User: The target is Pi-hexatoxin-Hi1a, from Hadronyche infensa.

Target sequence: NECIRKWLSCVDRKNDCCEGLECYKRRHSFEVCVPIPGFCLVKWKQCDGRERDCCAGLECWKRSGNKSSVCAPIT

Starting binder: MEFKEILELFRSPKMDPAEVQRAFFDYFQELAKEISEEQRDRLGRIFMEIMDGLEDLEEMKSSGKVSKAMIEKYESMIENKLSEFERLLEKFLN

Folding the sequences together gives this model.
């Protein structure tokens, strides 16, 4: 199963939020994956579906062919 | 359920914040499947503010310790956030 993306429900899957997200629970009403403060994807981390999460100075580079996208230095 | 129906629930004379919260949560989870990650991020920030606000409102109303005037002020704040959500949603769907 793929990790749970930002703002989506993590009910009964509290450990399944994608990297950099945590399952936020407000008392007992709802549980959603929210950004961990200060987190960003570092150089060469896979950013498919998370193109805006690369750290400052990096951009999500879509490599040719079947290769996954990665956070790469802005050129 | 359409977003306008959620607004009608919030604006009803017997508005129940928990009912609105559940309806809006379900609405957003379905909406999130149909929009881009960028759109989801923008709407999601407002969605969370509204969800937190509705939970606060429920606590305020159930406690019996908060004046009617303060509750109405908080409801107005949530109404403003719902309007912001609607305006952004309409921008993304055009």
């Amino acid at each position: 199963n793929e990790c749970i993306r930002k703002w989506l429900s993590c009910v009964d899957r509290k450990n399944d939020c994608c990297e950099g997200l945590e399952c936020y629970k407000r008392r007992h009403s709802f549980e959603v994956c929210v950004p961990i403060p200060g987190f960003c994807l570092v150089k060469w981390k896979q950013c498919d579906g998370r193109e805006r999460d690369c750290c400052a100075g990096l951009e999500c580079w879509k490599r040719s062919g079947n290769k996954s996208s990665v956070c790469a230095p802005i050129t | 359920m359409e977003f306008k129906e959620i607004l009608e629930l919030f604006r009803s004379p017997k508005m129940d914040p928990a009912e609105v919260q559940r309806a809006f949560f379900d609405y957003f989870q379905e909406l999130a499947k149909e929009i881009s990650e960028e759109q989801r991020d923008r709407l999601g920030r407002i969605f969370m503010e509204i969800m937190d606000g509705l939970e606060d409102l429920e606590e305020m109303k159930s406690s019996g310790k908060v004046s009617k005037a303060m509750i109405e002020k908080y409801e107005s704040m949530i109404e403003n956030k719902l309007s912001e959500f609607e305006r952004l949603l309409e921008k993304f769907l055009n």

Model: Every structure and binding effect described here is a computed prediction, not a measurement.

User: The first candidate mutates binder Gln21 to Asn, Arg40 to Gln, Asp52 to Asn and Glu55 to Ser. On the target, Gln21 touches Ser29 and Phe30; Arg40, Arg5, Lys6 and Leu8; Asp52, Tyr24 and Arg26; and Glu55, Arg26 and Ser29. What's the predicted effect on binding?

Model: Positive. This becomes the reference. Ser55 hydrogen-bonds to the target's Arg27 backbone, though Asn52 forfeits a salt bridge to target Arg26. Gln40 removes a positive charge beside target Arg5, which may help, but no mutation is isolated.

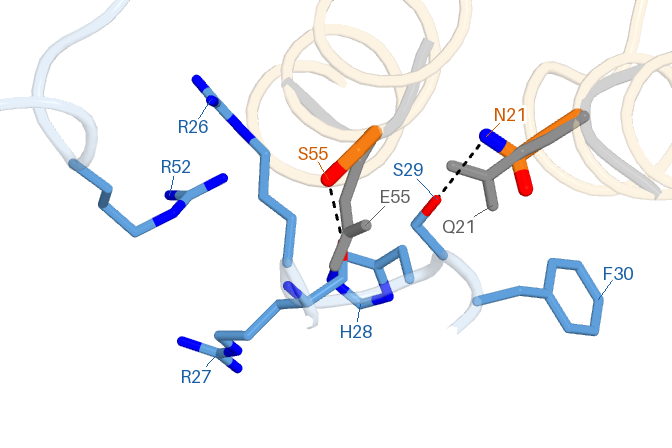
Glu55 to Ser and Gln21 to Asn near target Arg27 and Ser29, with old side chains gray, new ones orange and target residues blue. Throughout, dashed lines are the polar contacts of just the one model drawn; the text goes by what most predictions agree on, which may be fewer bonds.

User: Binder Gly44 grazes target Trp7, and binder Glu59 salt-bridges target Arg27. Do Gly44 to Asn and Glu59 to Arg strengthen predicted binding?

Model: No, predicted binding gets much weaker, with no reliable placement. Arg59 may repel target Arg27, and Asn44 may crowd target Trp7.

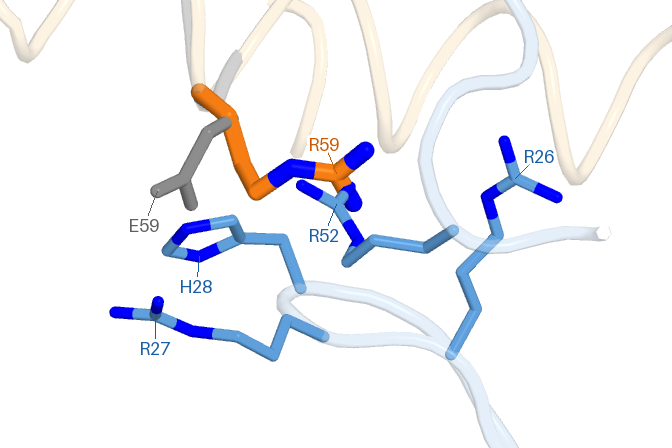
Glu59 to Arg, overlaid near target Arg27.

User: Which way do Asn21 to Ile, Phe25 to Met and Gln29 to Ile shift predicted affinity? The originals all reach the target: Asn21 at Ser29, Phe25 at Ser9, Phe30 and Val32, and Gln29 at Leu8 and Ser9.

Model: Downward; affinity likely drops sharply. The pose is uncertain, but losing an aromatic ring and hydrogen-bonding amides could explain it.

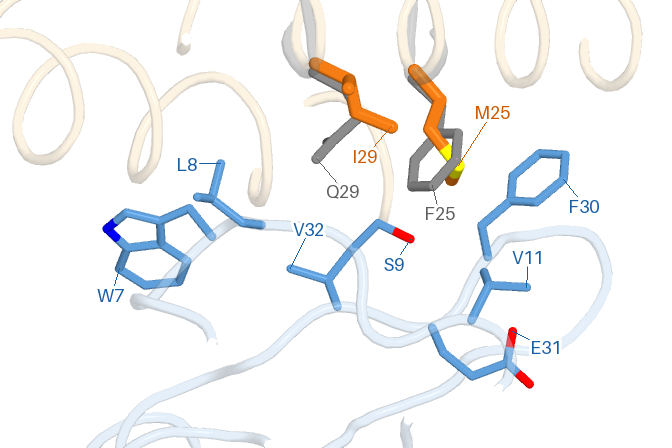
Phe25 to Met and Gln29 to Ile, overlaid near target Ser9 and Phe30.

User: Binder Ala32 brushes target Leu8, while Ser55 meets target Arg26 and Arg27. Is the target predicted to be bound less tightly after Ala32 to Leu and Ser55 to Ile?

Model: Yes, less tightly, by prediction. No dependable pose emerges, though isoleucine cannot supply serine's side-chain hydrogen bond.

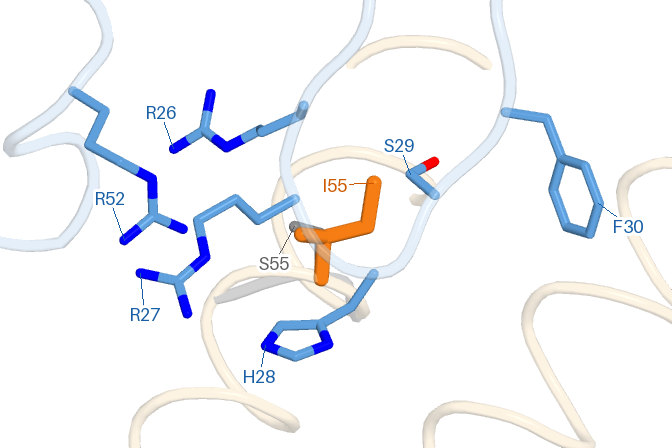
Ser55 to Ile, overlaid near target Arg26 and Arg27.

User: Do Phe25 to Ser, Met48 to Ile and Ser55 to Leu weaken or strengthen the modelled association? Besides the Phe25 and Ser55 contacts, this involves Met48 resting against target Trp7, Tyr24, Val32 and Phe39.

Model: They are predicted to weaken it greatly, leaving the docking unresolved. Serine and branched isoleucine probably cover that hydrophobic surface poorly.

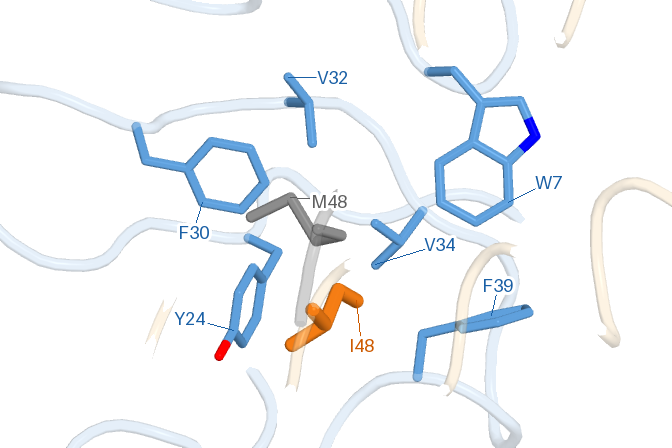
Met48 to Ile near target Trp7 and Tyr24.

User: Binder Arg45 lies against target Trp7, near Lys6, and Asp56 pairs with target Arg26 and Arg52. What's the expected effect of Arg45 to Trp with Asp56 to Lys?

Model: Negative. The geometry is unclear, but Lys56 would put positive charge beside the target's arginines.

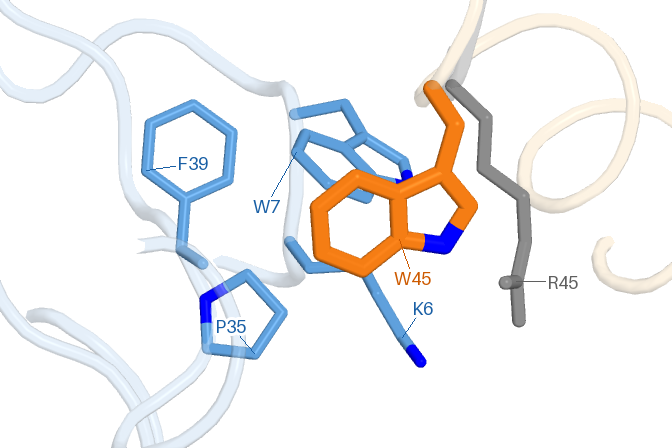
Arg45 to Trp, overlaid near target Lys6 and Trp7.

User: Binder Asn52, Ser55 and Glu59 line target Arg26 and Arg27. Are Asn52 to Asp, Ser55 to Asn and Glu59 to Asp expected to strengthen binding?

Model: No, modelled binding gets weaker, without a trustworthy pose. Added negative charge ought to suit arginines, so charge alone doesn't explain this.

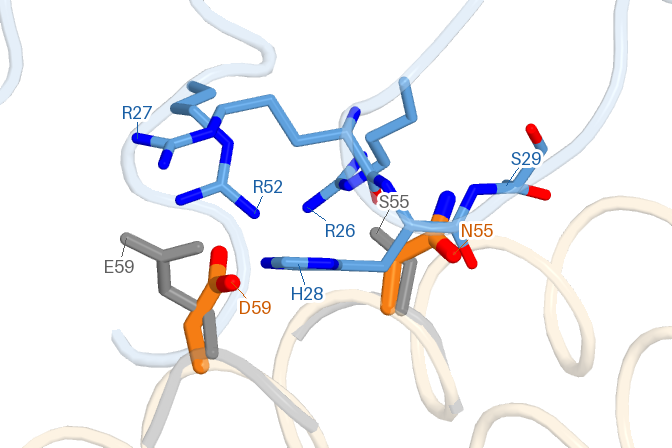
Ser55 to Asn and Glu59 to Asp, overlaid near target Arg27.

User: Where does computed affinity go with Gln29 to Met, Gln40 to Met, Arg45 to Tyr and Met51 to Phe? The glutamines bond to the target's backbone at Ser9 and Lys6, Arg45 touches target Trp7, and Met51 skims target Ser29 and Phe30.

Model: Downward; affinity likely falls. Placement is doubtful, but methionines would sacrifice those hydrogen bonds.

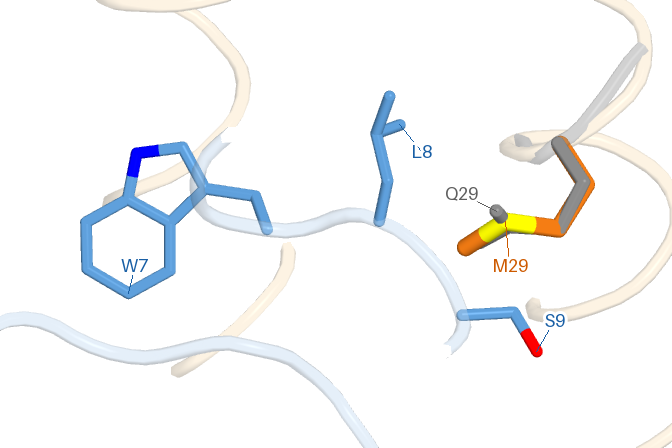
Gln29 to Met, overlaid near target Leu8 and Ser9.

User: Binder Asn21 bonds to target Ser29, Gln40 to target Lys6, and Met48 covers the target's Trp7 patch. Do Asn21 to Leu, Gln40 to Glu and Met48 to Asn loosen modelled binding?

Model: Yes, the predicted hold is looser, and the pose unsettled. Polar Asn48 plausibly mismatches the greasy patch, and Leu21's side chain cannot hydrogen-bond.

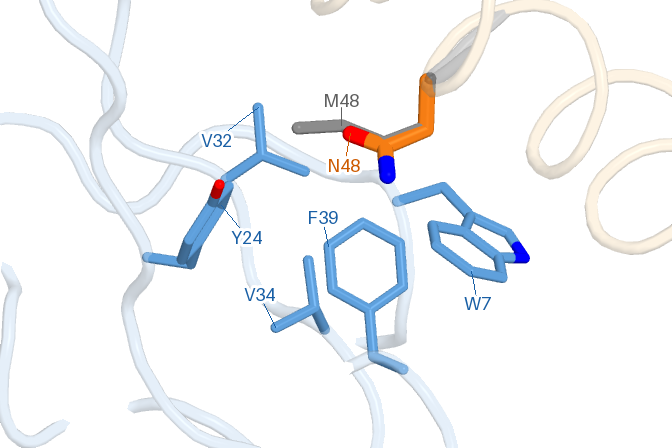
Met48 to Asn, overlaid near target Trp7 and Val32.

User: Binder Ala32 just reaches target Leu8, and Glu59 pairs with target Arg27. Does Ala32 to Lys with Glu59 to Asp weaken or strengthen the computed association?

Model: It is predicted to weaken it markedly, with no credible arrangement. Asp59 preserves the charge, so bulky, positive Lys32 may be responsible, though neither is isolated.

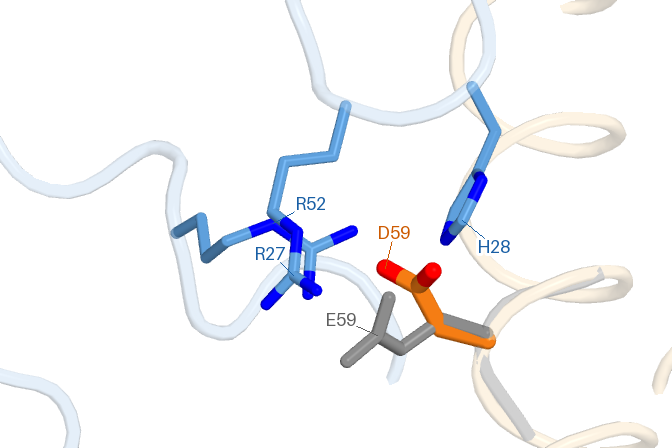
Glu59 to Asp, overlaid near target Arg27 and His28.

User: What's the effect of Gln29 to Thr and Tyr74 to Phe? Binder Gln29 contacts target Leu8 and Ser9; Tyr74 has no lasting target contact.

Model: Strongly negative, in the prediction. The pose is indeterminate, but threonine may be too short to reach the target's Ser9 backbone. The reference remains the first candidate.

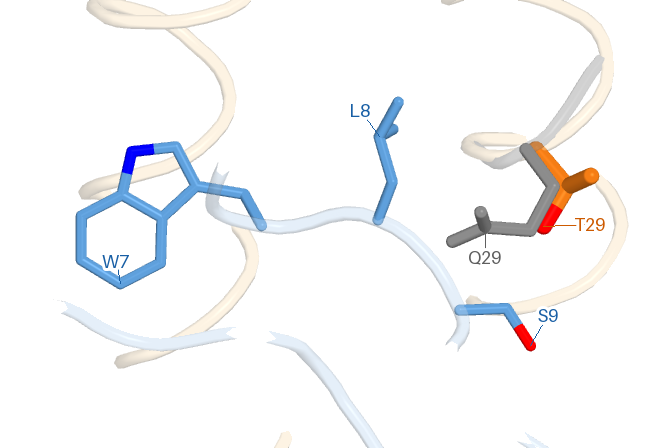
Gln29 to Thr, overlaid near target Ser9.

User: Binder Met48 sits on the target's Trp7 patch, Glu58 touches target His28, and Glu84 has no steady partner. Are Met48 to Phe, Glu58 to Met and Glu84 to Arg expected to strengthen binding?

Model: Yes, predicted binding strengthens greatly, making this the reference. Phe48 nestles against target Trp7, Tyr24, Val32, Val34 and Ala56, Met58 still touches target His28, and Arg84 salt-bridges the target's Glu59. Binder Arg45 now hydrogen-bonds to the target's backbone at Arg52, Cys54, Cys55 and Leu58. Aromatic packing and the new charge pair may both contribute.

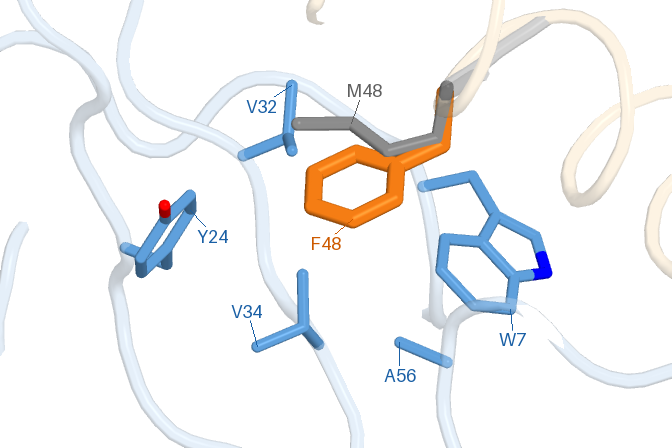
Met48 to Phe among target Trp7, Tyr24, Val32, Val34 and Ala56.

User: Binder Glu49 bonds to the target's Gly57 backbone and touches its Ile74; Lys81 leans on target Thr75. Which way do Glu49 to Ser and Lys81 to Ser shift predicted affinity?

Model: Neither direction; affinity is likely about unchanged, so the reference stays. Ser49 retains only target Ile74, and Ser81 hardly reaches target Thr75, suggesting the lost contacts matter little.

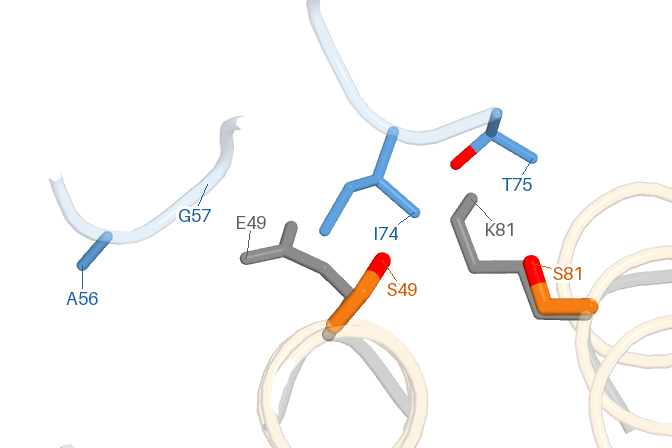
Glu49 to Ser and Lys81 to Ser near target Ile74 and Thr75.

User: Is the target expected to be bound less tightly after Glu37 to Thr, Arg45 to Tyr, Ile46 to Glu and Ser55 to Gln? Glu37 meets target Arg5 and Arg52, Ile46 grazes target Ile74, and Arg45 and Ser55 make their backbone bonds.

Model: Yes, far less tightly, as modelled. Tyr45 touches target Trp7 and Arg52 but loses the backbone bonds, as does Gln55 at target Arg27. Thr37 drops the salt bridge to target Arg52, and Glu46 finds no partner. The lost polar anchoring probably matters.

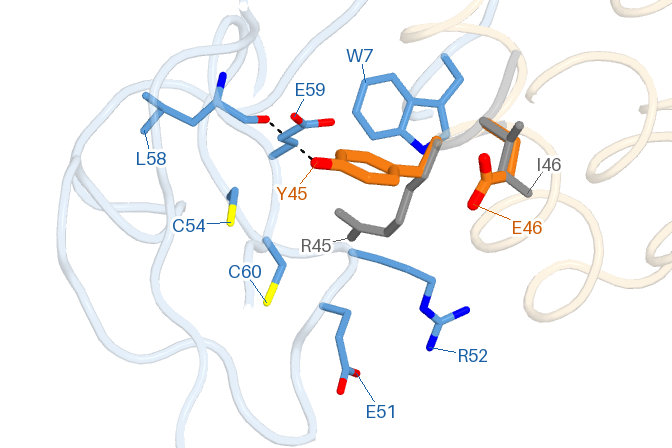
Arg45 to Tyr and Ile46 to Glu near target Trp7, Arg52 and Cys54.

User: Do Asn21 to Ser, Ala32 to Ser, Arg45 to His and Phe47 to His weaken or strengthen the modelled association? Asn21 bonds to target Ser29, Ala32 skims target Arg5 and Leu8, and Arg45 and Phe47 both touch target Trp7.

Model: They are expected to weaken it greatly. Ser21 loses its bond, Ser32 changes little, His47 leaves target Trp7, and His45 keeps only that contact. Histidine likely lacks arginine's reach to the target's backbone.

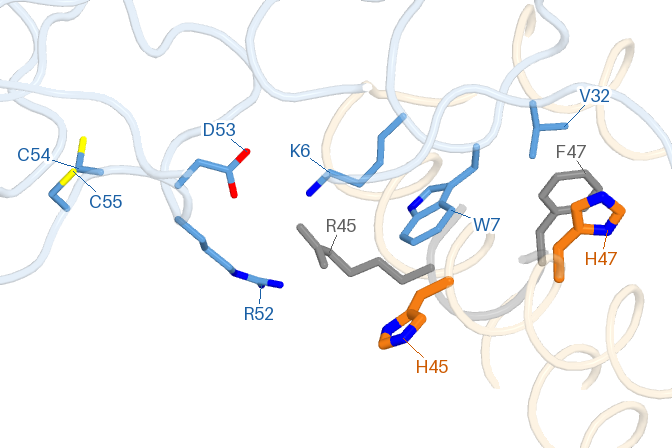
Arg45 to His and Phe47 to His near target Trp7 and Cys54.

User: Binder Glu49 contacts target Gly57 and Ile74, and binder Glu59 contacts target Arg27 and His28. What's the predicted effect of Glu49 to Ala with Glu59 to Asp?

Model: Positive, and both carry forward. Ala49 rests on target Ile74, Asp59 keeps the salt bridge and hydrogen bond, and Arg84 gains a bond to the target's Thr75 backbone, which may help. Asp59 also appeared in candidates predicted to be weaker, so context seems to matter.

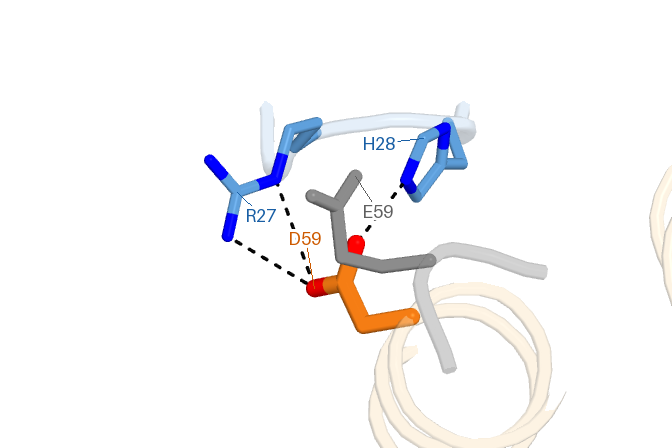
Glu59 to Asp beside target Arg27 and His28.

User: Which design is best overall, and what does this target want?

Model: That last candidate, predicted to bind far better than the start, with a confidently modelled interface: MEFKEILELFRSPKMDPAEVNRAFFDYFQELAKEISEEQQDRLGRIFFAIMNGLSDLMDMKSSGKVSKAMIEKYESMIENKLSRFERLLEKFLN

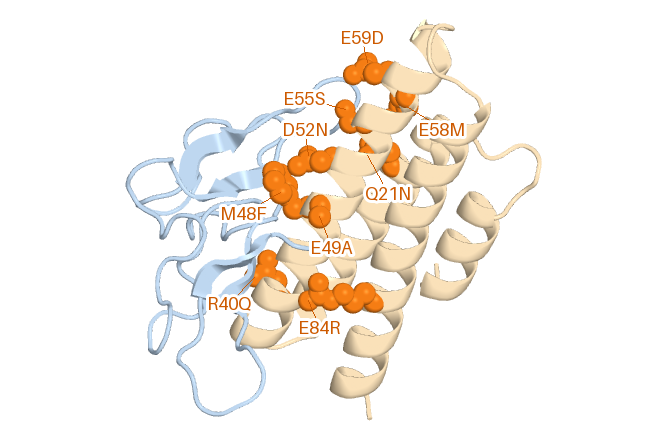
The final complex, with the target pale blue, the binder pale orange and changed side chains as orange spheres.

The predictions favor aromatic binder residues, Phe25 and Phe48, over the target's hydrophobic surface around Trp7, Tyr24, Phe30 and Val32. They favor hydrogen bonding from binder Asn21, Gln29, Gln40, Ser55 and especially the long Arg45, mostly to target backbone. Acids at binder positions 37, 41, 56 and 59 complement the target's arginines and Lys6, while Arg84 pairs with the target's Glu59. Binder position 49 can be small.

Although mutations always came in groups, the predictions argue against positive charge at binder 56 or 59, bulk at 32 or 55, a polar residue at 48, and replacing Phe25, Gln29 or Arg45.